# A nanobody against a head-tail connector protein

Our target is a head-tail connector protein from Planococcaceae.

Target sequence: MPSIEQVRKDLRVSSNAFDDEIESLMAAARADLKSSGVSAEKVDATTNTDPLIDRAIRIYCKAEYGFDNPEAPRFRESYQMLKDHLCLAGDYREQSVE

Starting nanobody, numbered sequentially along the chain: QVQLQESGGGLVQAGGSLRLSCAASGSTYSFSIMGWYRQAPGKEREFVAGISSSGGEEYADSVKGRFTISRDNDTVYLQMNSLKPEDTAVYYCAAYLRSYSGAGRSKTYWGQGTQVTVSS

Co-folded model of the target and the binder:
Amino acid sequence: MPSIEQVRKDLRVSSNAFDDEIESLMAAARADLKSSGVSAEKVDATTNTDPLIDRAIRIYCKAEYGFDNPEAPRFRESYQMLKDHLCLAGDYREQSVE
Amino acid sequence: QVQLQESGGGLVQAGGSLRLSCAASGSTYSFSIMGWYRQAPGKEREFVAGISSSGGEEYADSVKGRFTISRDNDTVYLQMNSLKPEDTAVYYCAAYLRSYSGAGRSKTYWGQGTQVTVSS
């Protein structure tokens, strides 16, 4: 997952006053990726993170964070496209549990 | 239906004070962030102050030390002290409802605005 510092930069937020809301959005993105079949290990990784999964979480936050976000539909479209790719690629799929 | 009811605007002399209120209703969930924007004639709408459901506060630099945001559930307040003529604007309440799942969408709701006029 991306660092909260990186996500603040993406959102053009200069303080940590709303970090709890940003963290909640990051958690929602991770939950959506996992429920769609993306590897939980890769989604929740804090080290050796996957660049495409990190990008998906960052795009989700750009789509869903804050007031007055006229670009939200564009970012939502981009997130969906990237999620669809991650769900179809074998290297990213969650292993079946017995 | 989400509804935002604003009150407290008006005419005040420079150096005076006003308190804005905005009551939000119609949501099953608490709003993640509530806040205030303002727009003066011929200018872009600008952020004034915001407060999260956990109490984190953010202010525009132009109002720090003079304005205080507070919140009681889904009612947000803006205490405006030491008002200046440059604070003259329509003030809009905003309520941000975060998606609680990745499949859901966040939504921002806006009030109709309340006029604040600061005379010298």
């Amino acid at each position: 997952m991306p660092s909260i510092e990186q996500v603040r930069k993406d959102l053009r937020v200069s303080s940590n006053a709303f970090d709890d809301e940003i963290e909640s959005l990051m958690a929602a993105a991770r939950a959506d990726l996992k429920s769609s079949g993306v590897s939980a290990e890769k989604v929740d990784a804090t080290t050796n993170t996957d660049p495409l999964i990190d990008r998906a979480i960052r795009i989700y936050c750009k789509a869903e964070y804050g007031f007055d976000n006229p670009e939200a539909p564009r970012f939502r479209e981009s997130y969906q496209m990237l999620k669809d790719h991650l769900c179809l690629a074998g290297d990213y799929r969650e292993q079946s549990v017995e | 239906q989400v509804q935002l009811q604003e009150s407290g605007g008006g005419l005040v002399q420079a150096g005076g004070s006003l308190r804005l209120s905005c009551a939000a209703s119609g949501s099953t969930y608490s709003f993640s962030i509530m806040g205030w924007y303002r727009q003066a004639p011929g200018k872009e709408r600008e952020f004034v102050a915001g407060i999260s459901s956990s109490g984190g506060e953010e202010y525009a630099d132009s109002v720090k030390g003079r304005f205080t945001i507070s919140r009681d559930n889904d009612t947000v307040y803006l205490q405006m002290n030491s008002l200046k003529p440059e604070d003259t604007a329509v003030y809009y309440c905003a309520a941000y409802l975060r998606s609680y799942s990745g499949a859901g969408r966040s939504k921002t709701y806006w009030g109709q605005g309340t006029q604040v006029t600061v005379s010298s």

Every structure and every verdict on binding here comes from computation rather than experiment.

## Candidate 1

We begin with S52->G/R105->H in the nanobody. S52, in CDR2, rests against the target's F18, while R105, in CDR3, lies against the target's R76.

The calculation favors the pair, and it becomes the current lead. H105 hydrogen-bonds to both E64 and R76 on the target, so relief of charge repulsion is a plausible reason. G52 makes little contact, but the binder's S53 now hydrogen-bonds to target E21, while its R98 loses a salt bridge there. We cannot divide the credit between the mutations.

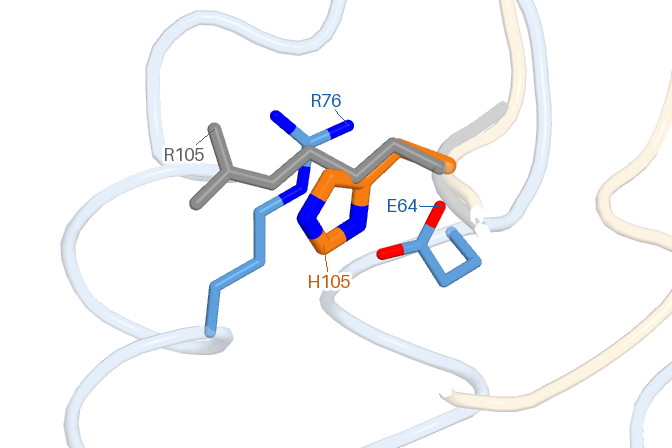
R105->H beside target E64 and R76, with the old side chain in gray, the new one in orange and target residues in blue. Dashes in these pictures mark polar contacts in a single prediction; only those that persist from model to model count as bonds in the text.

## Candidate 2

Next comes S32->G/I33->V/G56->N/A95->I. In CDR1, I33 nestles against the target's F18, E21, Y65 and F67. S32, G56 and A95 only graze the target, at E21, A17/F18 and F67 respectively.

This candidate ranks far lower, with no reliable bound structure. Shortening I33 may loosen its fit among the aromatic rings, though the other changes could matter as much.

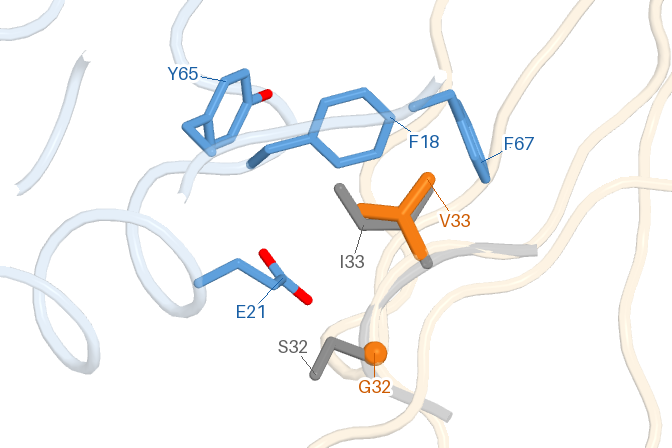
I33->V and S32->G, overlaid on the earlier design's pose, with target F18, E21, Y65 and F67.

## Candidate 3

Now consider G56->M/S101->I. G56, in CDR2, brushes the target's A17 and F18, and S101, in CDR3, brushes its Y60.

The predicted effect is strongly negative, and the complex cannot be modelled with confidence. Both loops gain hydrophobic bulk, which they may lack room for.

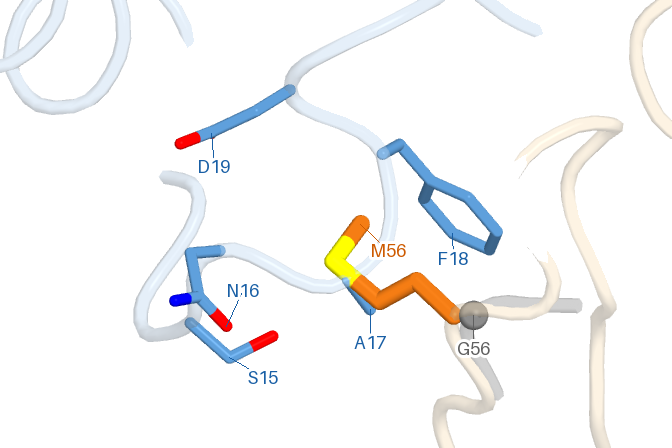
G56->M, overlaid on the earlier design's pose, beside the target stretch from S15 to D19.

## Candidate 4

With G50->D/S54->H, we stay within CDR2. G50 sits at the edge of the target's F18, and S54 hydrogen-bonds to its D20.

The pair is far inferior by the score, and no dependable pose emerges. Aspartate may put an unpartnered charge beside an aromatic ring, while histidine may not reproduce serine's short hydrogen bond.

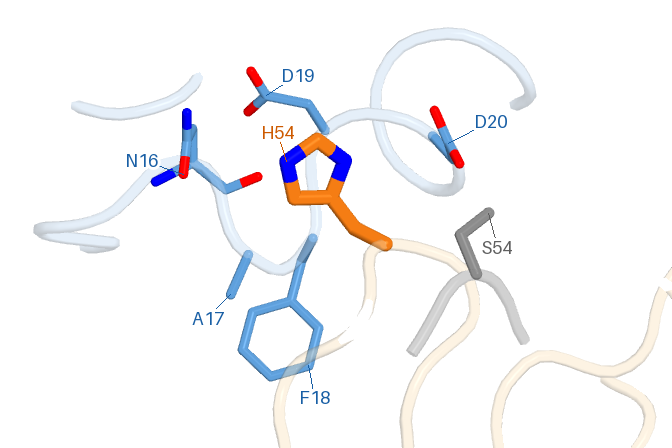
S54->H near target A17, F18, D19 and D20.

## Candidate 5

Here we have I33->F/G52->R/S54->Y/S99->W. I33 contacts the target's aromatic cluster of F18, Y65 and F67, and G52 skims target F18 and E21. S54 and S99 hydrogen-bond to target D20 and Y60, respectively.

The calculation heavily disfavors this set and leaves its placement uncertain. Every replacement is larger, so crowding is a reasonable guess, but we cannot say where.

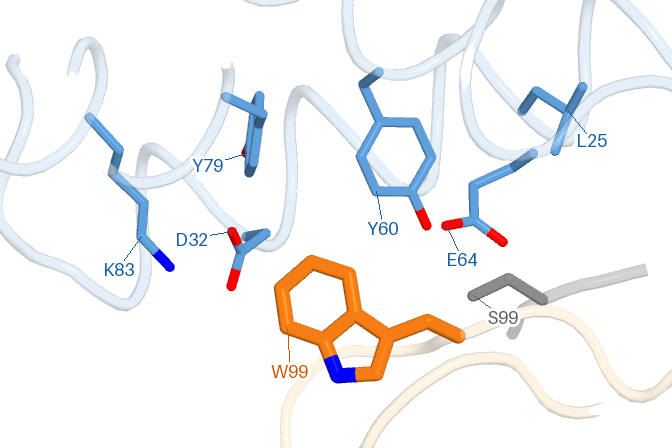
S99->W with target L25, D32, Y60, E64, Y79 and K83.

## Candidate 6

Both mutations in S32->K/G35->S fall in CDR1. S32 has only glancing contact with the target's E21, as does G35 with its F67.

Together they are predicted to weaken binding greatly, and no convincing complex forms. Lysine might seem a natural partner for E21, and the old contacts do not explain the result. Perhaps position 35 has no space for a side chain.

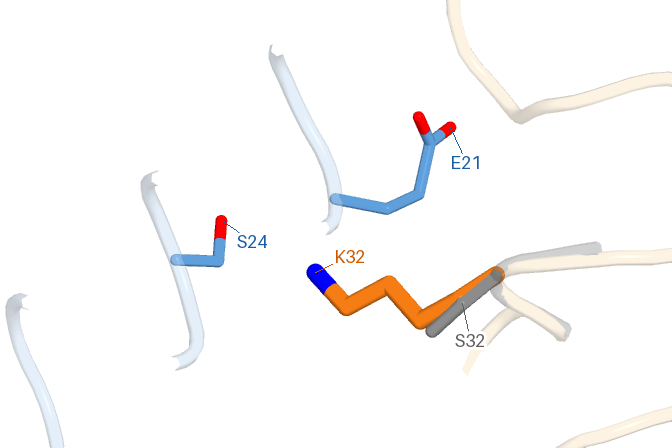
S32->K, overlaid on the earlier design's pose, near target E21 and S24.

## Candidate 7

We turn to I33->R/Y96->E/G102->R/S106->L. I33 lies in the target's aromatic cluster, and Y96, in CDR3, covers target Y65, G66 and F67. Y96 and S106 both hydrogen-bond to target E64, while G102 grazes target D32.

This one ranks much lower, without a trustworthy pose. It swaps nonpolar surface for charge at positions 33 and 96 and removes the hydroxyl at 106. Any of these could undermine the interface.

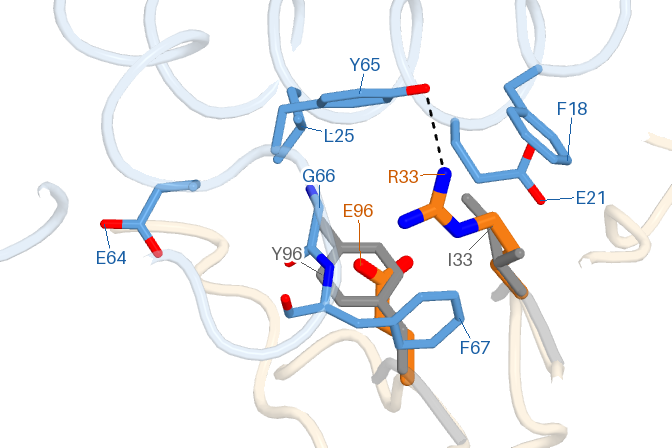
I33->R and Y96->E with target F18, E21, L25 and E64 through F67.

## Candidate 8

Take S32->R/E57->T/Y96->W/R98->Q. S32 and E57 lightly touch the target's E21 and A17, respectively. Y96 lies along target Y65 to F67, and R98 leans on target S24 and L25.

By the score, the combination is far inferior. Yet W96 extends to target E21 and L25, and both R32 and Q98 hydrogen-bond to target S24. The binder's S106 does lose its bond to the E64 backbone, but the contacts give no clear account of so large a drop.

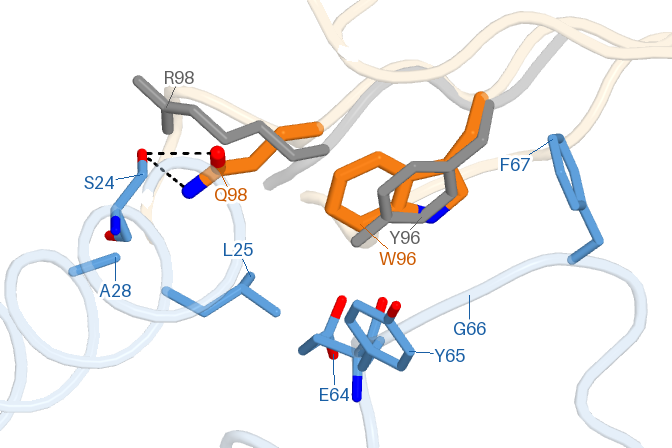
Y96->W and R98->Q with target S24, L25, A28 and E64 through F67.

## Candidate 9

In Y96->W/R98->F/S99->P/A103->G, everything happens in CDR3. Y96 and R98 contact the target as just described, S99 hydrogen-bonds to its Y60, and A103 has no consistent partner.

The predicted effect is positive, and we carry all four mutations forward in the current lead. W96 keeps the hydrogen bond to the target's E64 backbone and spreads onto E21, L25 and E64. F98 covers target S24 and L25, P99 trades the Y60 bond for contact with L25, and G103 brushes D32.

A more hydrophobic cover over L25 probably helps. Since W96 also appeared in candidate 8, tryptophan does not guarantee a gain.

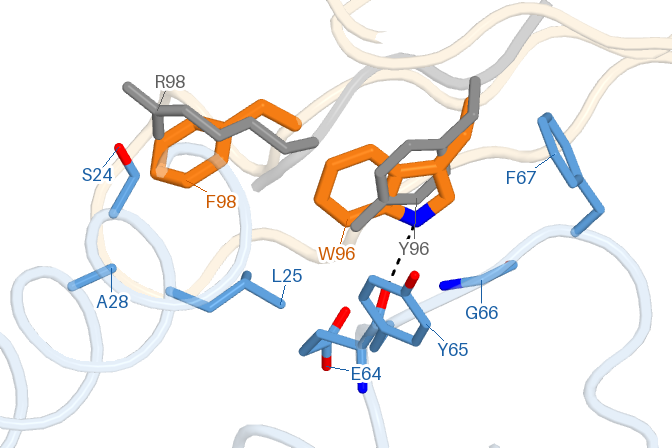
Y96->W and R98->F against target S24, L25, A28 and E64 through F67.

## Candidate 10

Now a single mutation, S106->R. This CDR3 serine hydrogen-bonds to both the side chain and backbone of the target's E64, and its own backbone bonds to E64 and R76.

The calculation strongly disfavors it. R106 keeps its backbone bond to E64 and reaches target G66, but the other bonds disappear, as does the contact between binder W96 and G66. No salt bridge to E64 forms. The site seems to need a short hydroxyl more than a positive charge.

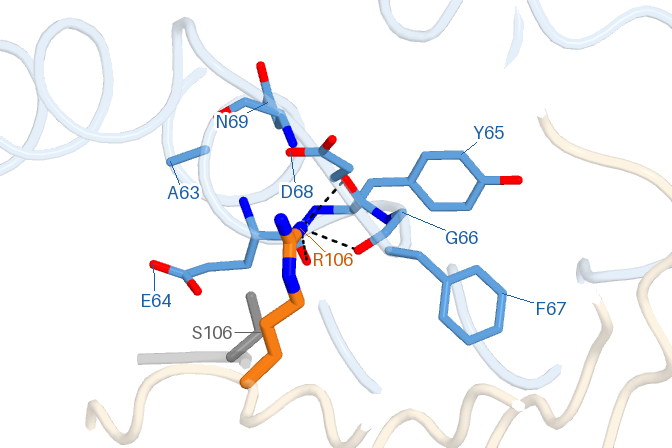
S106->R beside the target stretch from A63 to N69.

## Candidate 11

What about G52->I? In the current lead, this CDR2 glycine hardly meets the target's F18 and E21.

The candidate ranks lower. Isoleucine does press against both residues, but the binder's I33 loses contact with E21, its S53 loses a backbone bond to E21, and its R45 loses the salt bridge to target D68. Added bulk here apparently displaces useful contacts elsewhere.

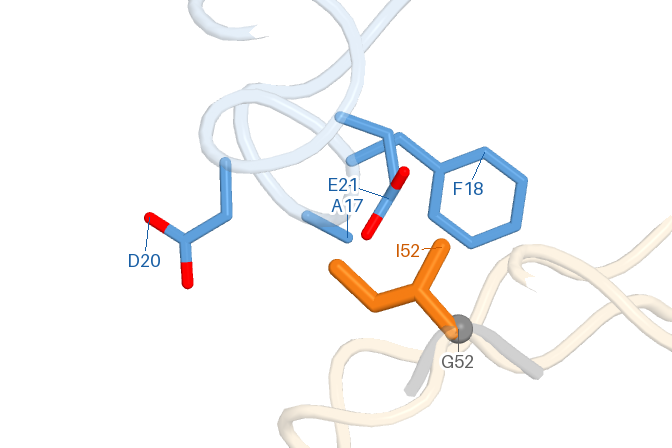
G52->I near target A17, F18, D20 and E21.

## Candidate 12

Next is G56->P/T108->N. G56 skirts the target's A17 and F18, while T108, in CDR3, rests on target F67 and hydrogen-bonds to its backbone.

The pair is predicted to weaken binding substantially. N108 preserves the F67 interactions, P56 meets A17, and W96 gains a bond to the target's G66 backbone, although S106 loses its bond to target R76. These modest shifts explain little. Every candidate replacing G56 has ranked far lower, so its backbone flexibility may matter, but it has always changed alongside other residues.

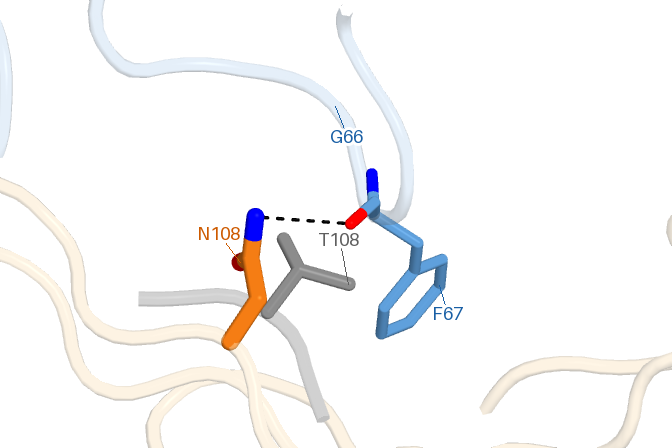
T108->N next to target G66 and F67.

## Candidate 13

Consider I33->Y/G103->I. I33 fits against the target's F18, E21, Y65 and F67, and G103, in CDR3, just reaches its D32.

The predicted effect is sharply negative, with no well-defined binding pose. Valine, phenylalanine, arginine and tyrosine at position 33 have now all accompanied this result. That suggests a close fit for isoleucine, though none was tested alone.

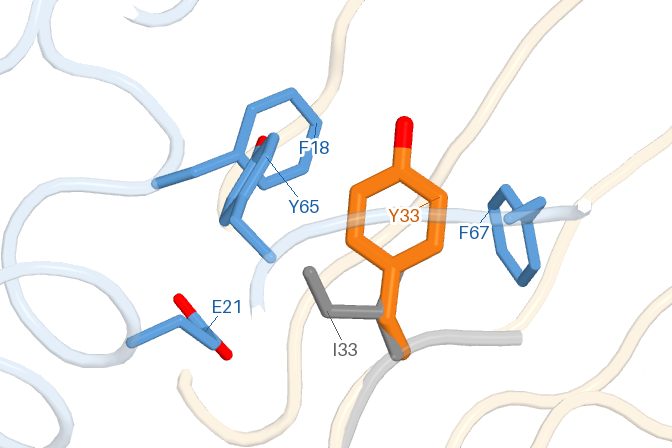
I33->Y among target F18, E21, Y65 and F67.

## Candidate 14

S106->K returns us to the serine that hydrogen-bonds to the target's E64 and R76.

Lysine is far inferior by the score. It retains the backbone bond to E64 and touches target G66, but gives up the remaining hydrogen bonds. The salt bridge from binder R45 to target D68 also goes. As with arginine, a long basic chain seems unable to replace serine's close-range bonding.

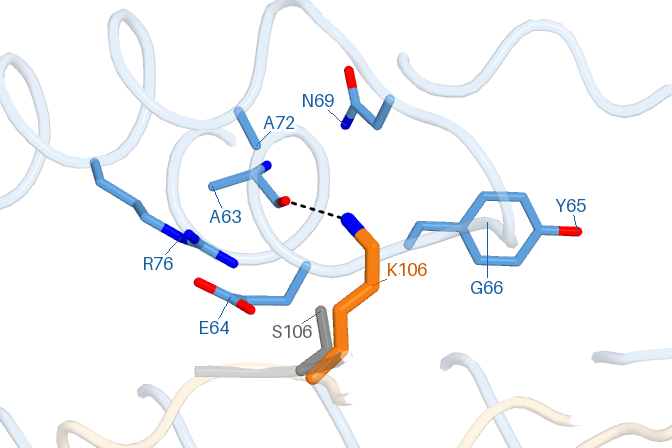
S106->K with target A63 through G66, N69, A72 and R76.

## Candidate 15

With A95->P/P99->E, a proline enters CDR3 and another leaves. A95 grazes the target's F67, and P99 sits on its L25.

This candidate ranks far below the current lead and has no credible docked arrangement. Proline at 95 may distort the strand leading into W96, and glutamate at 99 would bring charge to a nonpolar contact.

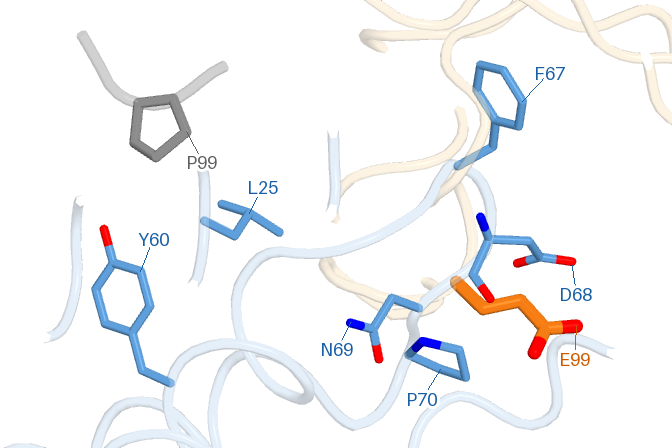
P99->E, overlaid on the earlier design's pose, with target L25, Y60 and F67 through P70.

## Candidate 16

M34->Q/E57->P/F98->L/G103->K spans all three CDRs. F98 covers the target's S24 and L25, whereas M34, E57 and G103 only brush its F67, A17 and D32, respectively.

The set is strongly disfavored by the calculation. L98 keeps the old contacts and adds target E21, but the other new residues find no stable partner, and S106 loses its bond to target R76. The cost may lie within the nanobody, where position 34 normally faces the core and proline would constrain CDR2.

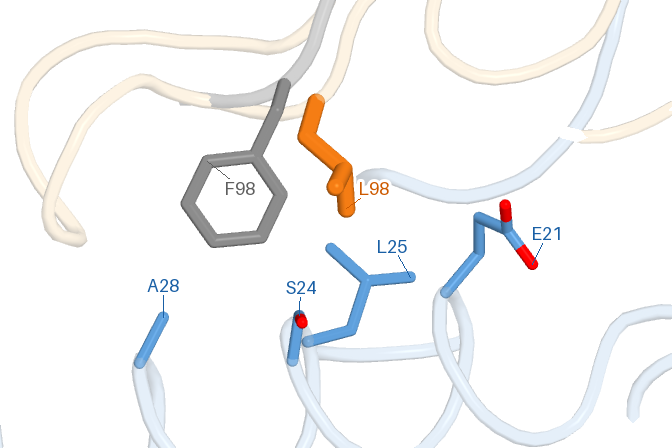
F98->L with target E21, S24, L25 and A28.

## Candidate 17

Now we pair S32->G/F98->L. S32 is at the fringe of the target's E21, and F98 lies over its S24 and L25.

The score is essentially unchanged, so we keep the current lead. Both positions retain their contacts. The binder's W96 gains a bond to the target's G66 backbone, while its S106 loses the one to R76. Leucine seems an adequate hydrophobic substitute, which points toward the other mutations as the trouble in candidate 16.

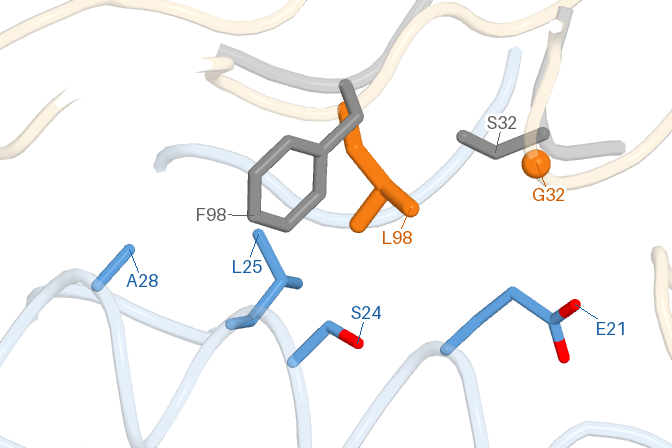
F98->L and S32->G with target E21, S24, L25 and A28.

## Candidate 18

We come to G50->M. This CDR2 glycine has only faint contact with the target's F18.

Methionine is predicted to strengthen binding and joins the current lead. It packs against both F18 and F67 on the target, and as the only mutation it earns the credit. A flexible, nonpolar chain probably fills the space between the rings, a setting less suited to the aspartate of candidate 4.

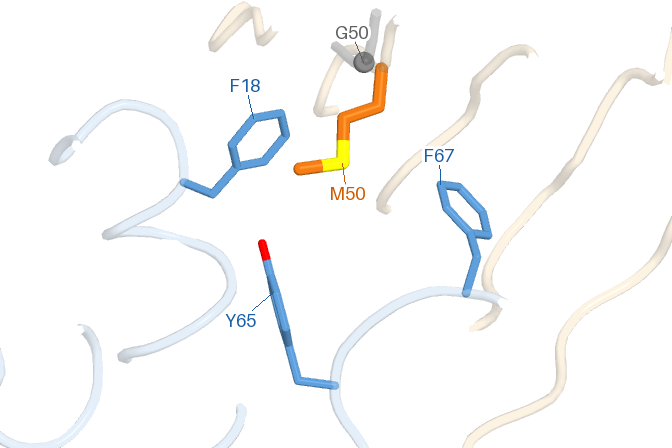
G50->M with target F18, Y65 and F67.

## What this target wants

Candidate 18 is the best design overall. It carries G50->M/S52->G/Y96->W/R98->F/S99->P/A103->G/R105->H, ranks far above the start and has a confidently predicted interface.

Final sequence: QVQLQESGGGLVQAGGSLRLSCAASGSTYSFSIMGWYRQAPGKEREFVAMIGSSGGEEYADSVKGRFTISRDNDTVYLQMNSLKPEDTAVYYCAAWLFPYSGGGHSKTYWGQGTQVTVSS

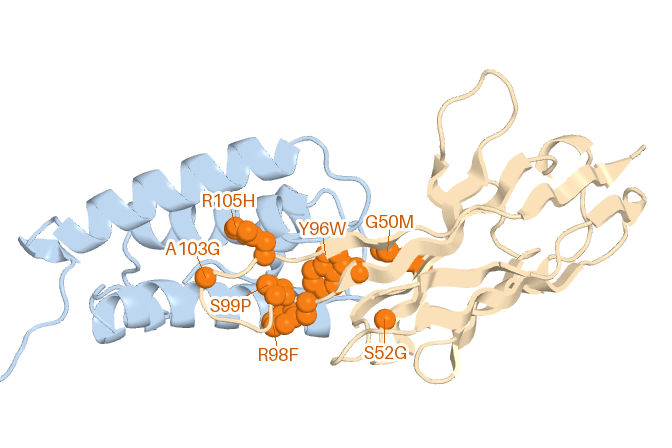
The whole final complex, with the target in pale blue, the binder in pale orange and side chains that differ from the start as orange spheres.

The predictions favor nonpolar coverage of the target's F18, Y65 and F67. The binder's I33, M50 and W96 supply it, with Y37, A94, T108 and W110 also surrounding F67. Over target L25, they favor W96, P99 and a hydrophobic residue at 98, where phenylalanine and leucine look comparable.

The polar contacts appear to need precise geometry. The favored design uses S106 and H105 against target E64 and R76, S54 against target D20, and framework R45 against target D68.

The calculations argue most directly against long basic side chains at binder position 106 and bulk at 52. More tentatively, because those mutations came in groups, they discourage replacing I33 or G56 and putting charge against the target's nonpolar patches.